# Editing a minibinder against a Chlorobiaceae aminomethyltransferase

The target, an aminomethyltransferase from Chlorobiaceae: MKKTALSAWHEAAGAKMIDFGGFLMPVQYTGIIAEHKAVREAAGLFDVSHMGNFYVRGARALEFLQYMTTNDLAKIVDGQAQYTLMLYPDGGIVDDLIIYRVSADTFFLIVNASNCEKDFDWLSSHIGQFEGVALENHTSELSLIALQGPKSFDILARVFPGAGIDKLGSFHFIKLPFEGAEIMVARTGYTGEAGVEICLPNERAVALWSALMEAGKSDGIQPIGLGARDTLRLEMGYSLYGHEIERDVNPLEARLKWVVKLNKPNFIGKQACEQVEINPRKSVVGFSLEGRAIPRQHFKVYNSDKQEIGEVCSGTVSPTLQEPIGTASLLLDYAQPGTPIFVEIRGTMQPGAVRRLPFVHADRP

The starting binder, an 80-residue minibinder: MTFSDLLTLLNLFDNGDFEALEEFLSSDDFDPEDVDQFLEFFMGDDDDDSSSSSSSSYGGFDPDDDDDDDDEAFFRRRRR

Predicted complex (target, then binder):
């Protein structure tokens, strides 16, 4: 079982540790609800070092990545990042990821932890047609720390005075020195709150984590486990691979049409997406239930006439709203906010309604 | 038991909704042995809160969260 550079810190802080995808990871410290609220109201610090970290380098690196991904990477410049997808030729999703443009010939990729080996093999299997492009896996060498919440930039200013982190735009990043190493600070997150994600060498992870915890102590910073990470992303309606998106899901039917730039002349899965665009059949929507029953993935969803119209992708109890919420893949005719729905839970039709995503509005610069 | 199920249980426990917790745990989807292991690991009494209480990790979860057949992954350290 693999450990992040922060694993010993998590254990010393009293985290409940679990085996998550072969990594020893904290599921919670003080509890999911308290941690969730700390992020929404103050600041939270996340170890996400289990995610995959790749570099793609070479004079044709942009051309390669434009072919391999759905979004238009030519629209970003040095110091910018972009959310995108890799597809199979049939339009199913390989993974969602963030690509960082370091320079005209150097790109950094953050991929989902469970997909790290698959994504590396997928990229490797196509790279040979792009002479001079190199793919490097740095996952075992790099740590990834997220600092999220309304106090995040005040905390960052204490640790990095004068660095200009508060001036970063959404999906922009800068490189900074930290204790003899270079770190990458990006204005990205998975919470809907203000914050950053920081990539750095493993050898500096404990030092930076400790500095941020100390600098944020007066603001109520808390360490955040995987439990609150999930409730936070679900309140925003953010996709999770294996739930809202997966091998057999086309992005145009998963609220990710905006990520698929069909005006690009060539990328894997383009023709399949063009076919779906002609006659989309379903979409991913948010929903809430009236009672206290909890929706779970794969539970069936029905209309008022007891006809099956889709299935649940994700479900939880929202700490902010204090009600059962989820996402579901529904036939498009039933995807409008306010549409009455019923989720079958242990033989009982639980009433609810389609909701607008995100469920909560976090003010972000 | 899937990773999503674990998170739901922990959310219900933290919220203090023990009626919903008991109802969720008593569904036909969970093997009684799996329920007992969850209760021991996450709800064990304070007398067992020694330094040795973390001698074994809990989990074996797949981040993809397939379906209701993941009970073995929840209570074991490995997936098949």
């Amino acid at each position: 079982m693999k450990k992040t550079a922060l694993s010993a810190w998590h254990e010393a802080a009293g985290a409940k540790m679990i085996d998550f995808g072969g990594f020893l990871m904290p599921v919670q410290y003080t509890g999911i609800i308290a941690e969730h609220k700390a992020v929404r109201e103050a600041a939270g610090l996340f170890d996400v070092s289990h995610m995959g970290n790749f570099y793609v380098r070479g004079a044709r690196a942009l051309e390669f990545l434009q072919y391999m991904t759905t979004n238009d990477l030519a629209k970003i410049v040095d110091g910018q990042a972009q959310y995108t997808l890799m597809l199979y030729p049939d339009g199913g999703i390989v993974d969602d990821l963030i690509i960082y443009r370091v320079s005209a010939d150097t790109f950094f990729l953050i991929v989902n932890a469970s997909n790290c080996e698959k994504d590396f093999d997928w990229l490797s299997s196509h790279i040979g047609q792009f002479e001079g492009v190199a793919l490097e896996n740095h996952t075992s060498e790099l740590s990834l720390i997220a600092l999220q919440g309304p106090k995040s930039f005040d905390i960052l200013a204490r640790v990095f005075p004068g660095a200009g982190i508060d001036k970063l735009g959404s999906f922009h990043f800068i490189k900074l020195p930290f204790e003899g190493a270079e770190i990458m600070v990006a204005r990205t997150g998975y919470t809907g709150e203000a914050g950053v994600e920081i990539c750095l060498p493993n050898e500096r992870a404990v030092a930076l984590w400790s500095a941020l915890m100390e600098a944020g102590k007066s603001d109520g910073i808390q360490p955040i486990g995987l439990g609150a990470r999930d409730t936070l992303r679900l309140e925003m309606g953010y996709s999770l691979y294996g739930h809202e998106i997966e091998r057999d899901v086309n992005p145009l039917e998963a609220r990710l049409k905006w990520v698929v730039k069909l005006n690009k002349p060539n990328f894997i899965g383009k023709q399949a997406c063009e076919q779906v665009e002609i006659n989309p059949r379903k979409s991913v929507v948010g929903f809430s239930l009236e009672g206290r029953a909890i929706p779970r993935q794969h539970f069936k969803v029905y209309n008022s006439d007891k006809q099956e119209i889709g299935e649940v992708c994700s479900g939880t109890v929202s700490p902010t709203l204090q009600e059962p919420i989820g996402t579901a893949s529904l036939l498009l005719d039933y995807a409008q906010p306010g549409t009455p729905i019923f989720v079958e839970i242990r033989g009982t039709m639980q009433p609810g309604a389609v909701r607008r995503l995100p469920f909560v509005h976090a003010d972000r610069p | 038991m899937t990773f999503s199920d674990l998170l739901t249980l922990l959310n219900l426990f933290d919220n203090g909704d023990f009626e919903a917790l008991e109802e969720f745990l008593s569904s036909d989807d969970f093997d009684p042995e799996d329920v007992d292991q969850f209760l021991e690991f996450f709800m064990g009494d304070d007398d067992d809160d020694s330094s040795s209480s973390s001698s074994s990790s809990y989990g074996g979860f797949d981040p993809d969260d397939d379906d209701d057949d993941d009970d073995e992954a929840f209570f074991r350290r490995r997936r098949r």

At the outset, the binder's first helix lay across a largely hydrophobic surface that included target I18, F20, V27, I33 and L226. Acidic binder residues paired with target R292 and R296, while binder Y58, G60 and F61 made backbone hydrogen bonds around target D19.

None of these binders was made or tested, so every structure and binding outcome here is a prediction. Each trial edited the best design so far, called the template. Residues belong to the binder unless labelled as the target's.

## Trial 1: D5E + N11S

Computationally, the binder carrying D5E + N11S bound about as well as the template, which stayed in place. Both edits sat in the first helix. The longer E5 preserved the salt bridge to target R296. N11 had hydrogen-bonded to target T316 and the backbone of target V317, whereas serine only grazed target I32 and T316. Those bonds may have been worth little, although the other edit could have masked their loss.

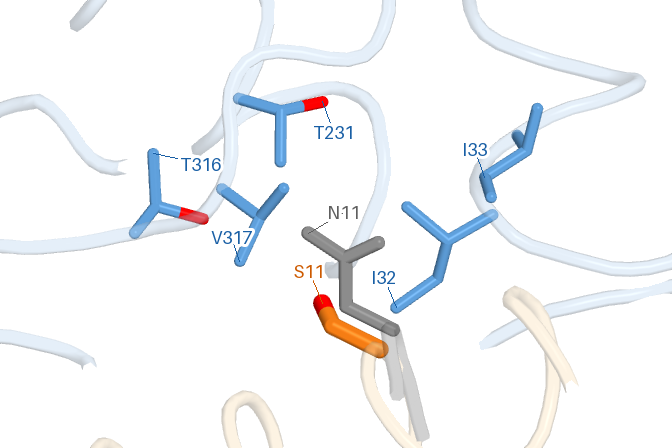
N11S beside target I32, T316 and V317, with the old side chain gray, the new one orange and target residues blue. These views use one predicted model apiece and draw its polar contacts as dashes; a bond that most other predictions lack is treated as absent in the text.

## Trial 2: S57N

With S57N, predicted affinity held level, and the edit was not kept. In the binder's strand, S57 had brushed target M1, D19 and L24, and asparagine rested more fully against target L24. This stretch paired with the target through its backbone, which may explain why swapping small polar side chains mattered little.

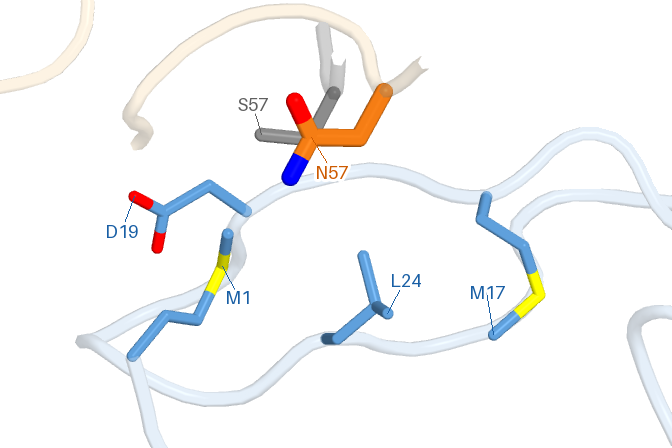
S57N with target M1, D19 and L24.

## Trial 3: N11V

Carrying N11V, the binder was expected to attach more firmly, and it became the template. Valine gave up asparagine's hydrogen bonds to target T316 and V317 and settled against target I32. The binder also moved, bringing D29 against target R296 and S57 against target M17, while L10 left target Q28.

Burying a polar group means stripping away its water, a cost that hydrogen bonds do not always repay. Serine had brought no gain here alongside D5E, so the likely benefit was valine's nonpolar fit against the target's isoleucine.

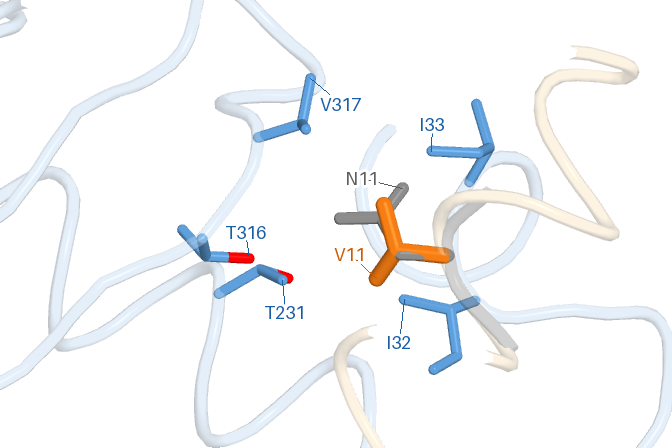
N11V with target I32, I33, T316 and V317.

## Trial 4: R77G

Next came R77G, which left modelled binding about where it was and was not adopted. In the fourth helix, R77 had sat near another positive charge, target R364. Glycine removed that possible repulsion and only skimmed target S170 and F171. Elsewhere, D29 lost its close fit against target R296.

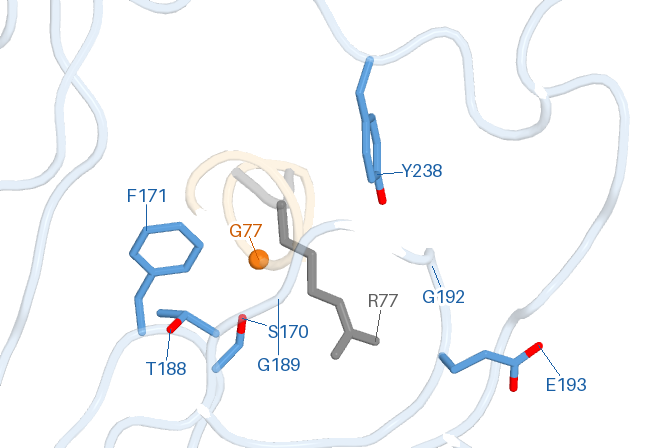
R77G near target S170 and F171.

## Trial 5: D14E + F74R

In the calculations, the binder with D14E + F74R outperformed the template and replaced it. D14, in the first helix, had touched target G31 and I33 and hydrogen-bonded to the latter's backbone. Glutamate, one carbon longer, reached the backbone of target I32, I33 and A34. Exposed backbone NH groups near the start of a helix are natural partners for a carboxylate.

Loop residue F74 had nestled among target M51, L97, I98 and I110, while arginine found no lasting partner. The extra reach of E14 is the more obvious explanation for the gain, but neither edit was tried alone.

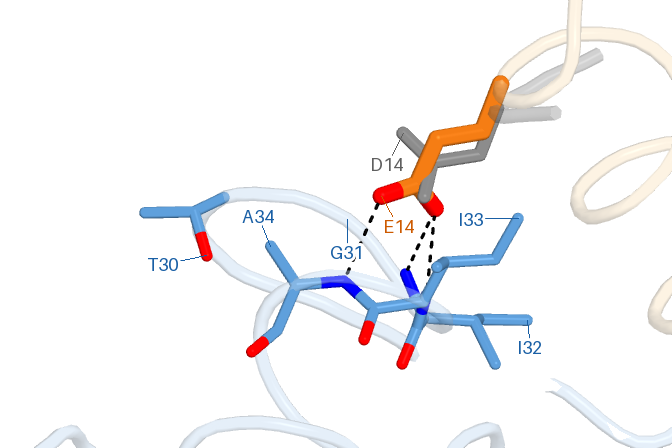
D14E with target G31, I32, I33 and A34.

## Trial 6: F3H + S56P

Predicted affinity fell sharply with F3H + S56P, and both edits were discarded. F3, early in the first helix, had lain against target I18, F20 and L226. The smaller, more polar histidine held on to target F20 and hydrogen-bonded to the backbone of target D19, but lost the other hydrophobic partners. Proline removed a faint contact between loop residue S56 and target M17, and the binder docked differently.

Weakening a hydrophobic anchor could explain the drop, though a rigid proline just before the strand may also have contributed.

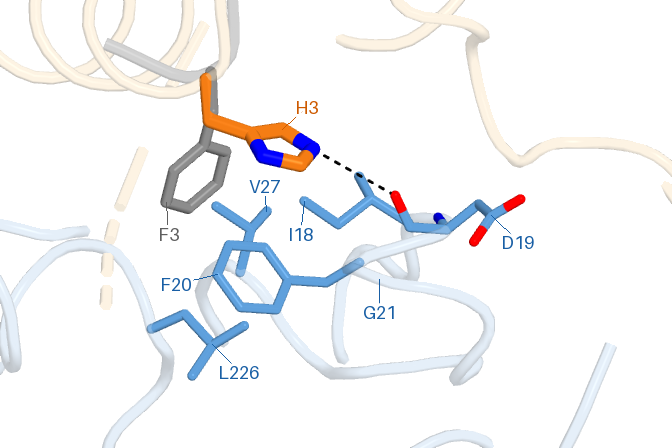
F3H with target I18, D19, F20 and L226.

## Trial 7: L12F + R77A

Carrying L12F + R77A, the binder was predicted to hold less firmly, so the template stood. In the first helix, phenylalanine pressed against target I294, which leucine had only grazed. Position 77 had no persistent contact before or after, and D64 gained a hydrogen bond to target S114.

These added contacts do not explain the loss. The earlier tolerance of R77G casts suspicion on the bulky ring at position 12, without establishing it as the cause.

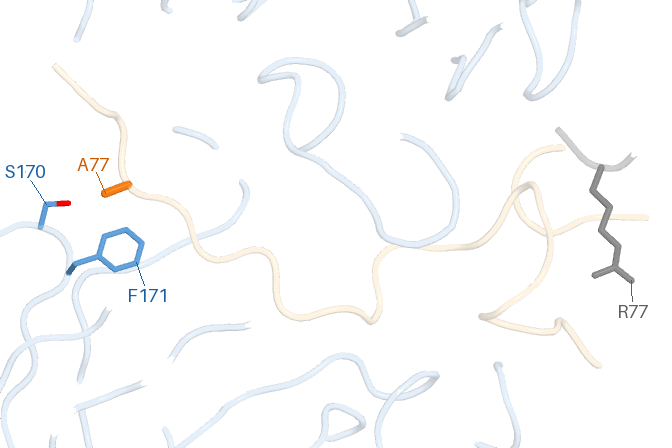
R77A near target S170 and F171, with the old binder laid onto the new pose.

## Trial 8: L7V + F38M

The pair L7V + F38M improved modelled binding and was carried forward. In the first helix, L7 had touched target I32, G227 and D230. The shorter valine kept the first two and withdrew from the charged aspartate. Position 38, in the third helix, had no stable target contact as either residue.

As the binder resettled, F24 met target I294, F30 met target R296, and S27 hydrogen-bonded to that same arginine. A smaller side chain may have let the binder sit more snugly, or methionine may have adjusted its internal packing.

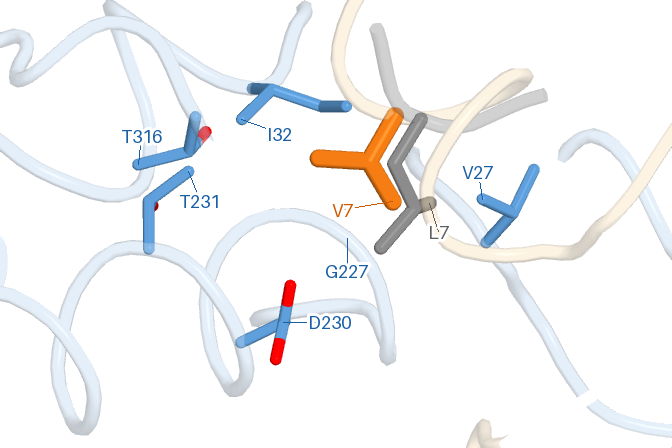
L7V with target I32, G227 and D230.

## Trial 9: P32I + R78F

Computationally, P32I + R78F matched the template, and neither edit was retained. Binder position 32, in the third helix, stayed off the interface. In the fourth helix, phenylalanine reached target F20 where R78 had lacked a partner, but this aromatic contact brought the pair no evident benefit.

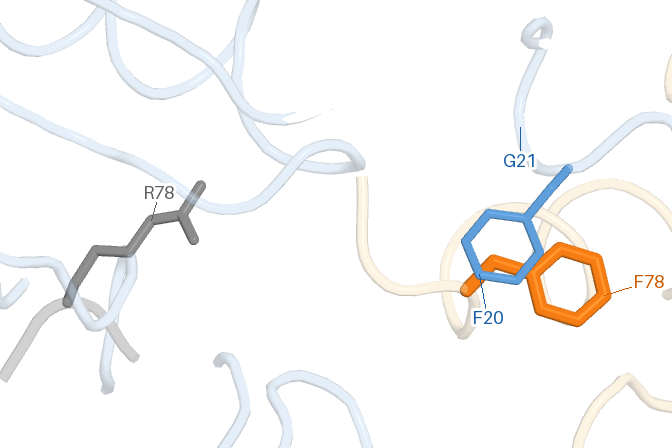
R78F near target F20 and G21, with the old binder laid onto the new pose.

## Trial 10: E23R + R77T

Affinity was predicted to stay much the same with E23R + R77T, leaving the template unchanged. E23, in the second helix, had formed a salt bridge with target R346. Arginine broke it and placed a positive charge near target R292, while position 77 remained unengaged. The bridge was apparently dispensable, perhaps because water weakens charge interactions at an interface's edge.

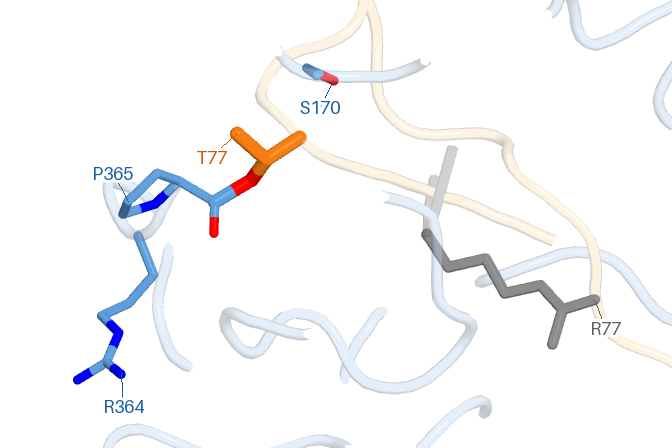
R77T near target S170, R364 and P365, with the old binder laid onto the new pose.

## Trial 11: L10W

Carrying L10W, the binder was expected to grip more weakly, and the edit was dropped. L10, in the first helix, had fitted against target V27 and I32. Tryptophan kept the isoleucine contact and hydrogen-bonded to target Q28, but lost target V27.

Despite some new contacts elsewhere, V7 left target I32, E14 lost its bond to target A34, and F42 left target K16. The large ring probably pushed the helix out of its close fit.

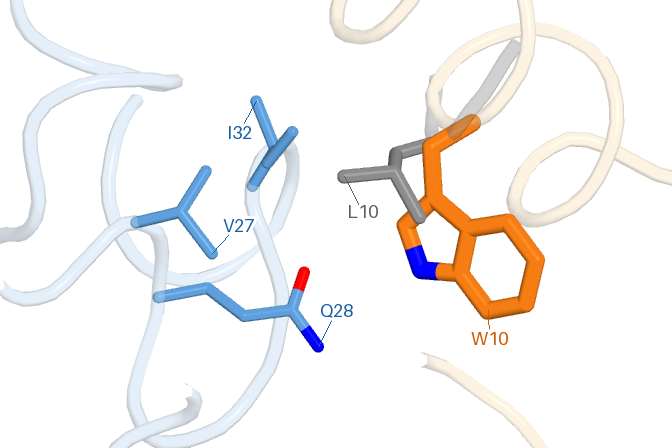
L10W with target V27, Q28 and I32.

## Trial 12: P63A + R77S

The combination P63A + R77S made little difference to computed binding and was set aside. Loop residue P63 had touched target F20, G21 and S114, of which alanine kept only F20. Position 77 again had no steady partner. Proline's additional contacts seem to have contributed little.

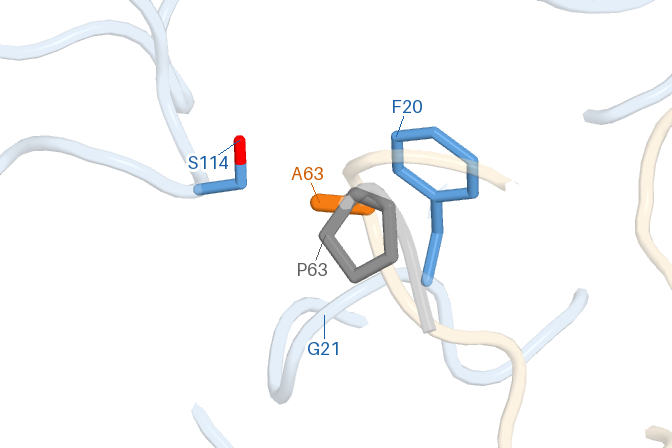
P63A with target F20, G21 and S114.

## Trial 13: D71W + R79E

In the model, D71W + R79E bound comparably to the template, which was kept. Neither loop position 71 nor position 79 in the fourth helix engaged the target before or after. That probably explains why a bulky ring and a charge reversal were tolerated.

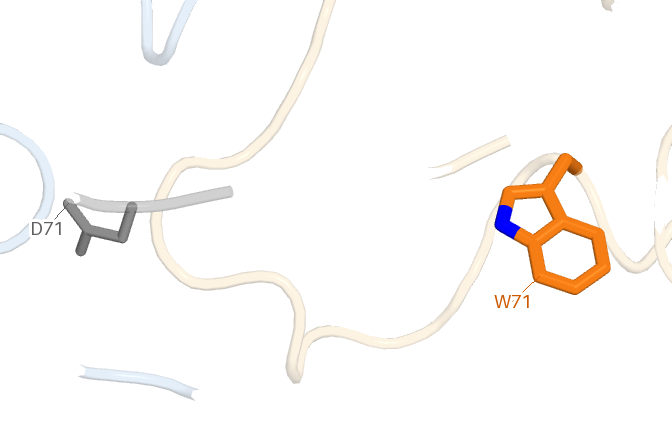
D71W, with the old binder laid onto the new pose and no target residue close enough to draw.

## Trial 14: D71I + F75L

Predicted affinity held steady with D71I + F75L, and the edits were not taken up. Position 71 in the loop and position 75 in the fourth helix made no lasting target contacts in either form, so the new aliphatic side chains apparently had nothing to grip.

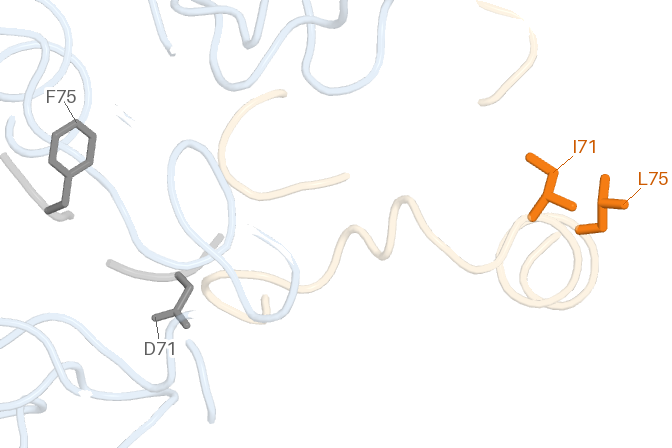
F75L and D71I, with the old binder laid onto the new pose and no target residue close enough to draw.

## The final design

The best design came from trial 8 and carried L7V + N11V + D14E + F38M + F74R. It was predicted to bind far better than the starting binder, with a confidently modelled interface.

Its sequence: MTFSDLVTLLVLFENGDFEALEEFLSSDDFDPEDVDQMLEFFMGDDDDDSSSSSSSSYGGFDPDDDDDDDDEARFRRRRR

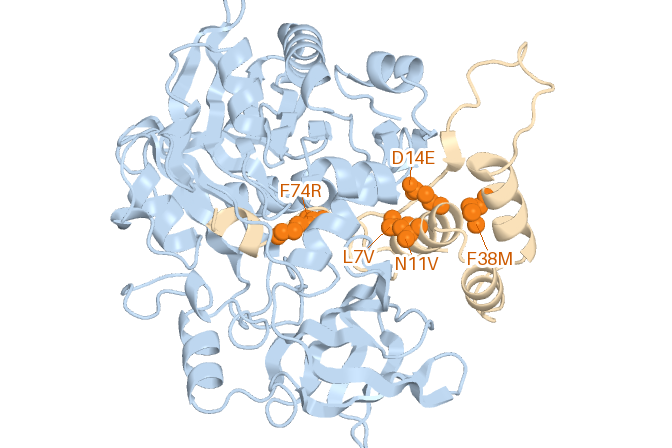
The whole final complex, with the target pale blue, the binder pale orange and the side chains that differ from the start as orange spheres.

## What this target wants

The predictions favor a closely fitting first helix. That means phenylalanine at position 3 against target I18, F20, V27 and L226, and modest aliphatic side chains, V7, L10 and V11, around target I32. Glutamate at position 14 suits the backbone of target I32 to A34. Of these, the preferences at positions 10 and 11 rest on single edits, and the rest are inferred from pairs.

The final model also paired Y58, G60 and F61 with the backbone around target D19, set F41 and F42 against target K16, and surrounded target R296 with acidic D5 and D29, polar S27, and aromatic F24 and F30. Most of these contacts were never directly challenged.

The predictions argue against tryptophan at position 10 and, less certainly, against phenylalanine at 12, histidine at 3 or proline at 56. They give little reason to add hydrophobic bulk at positions 71 or 78, and favor a snug nonpolar fit along the first helix over simply adding contacts.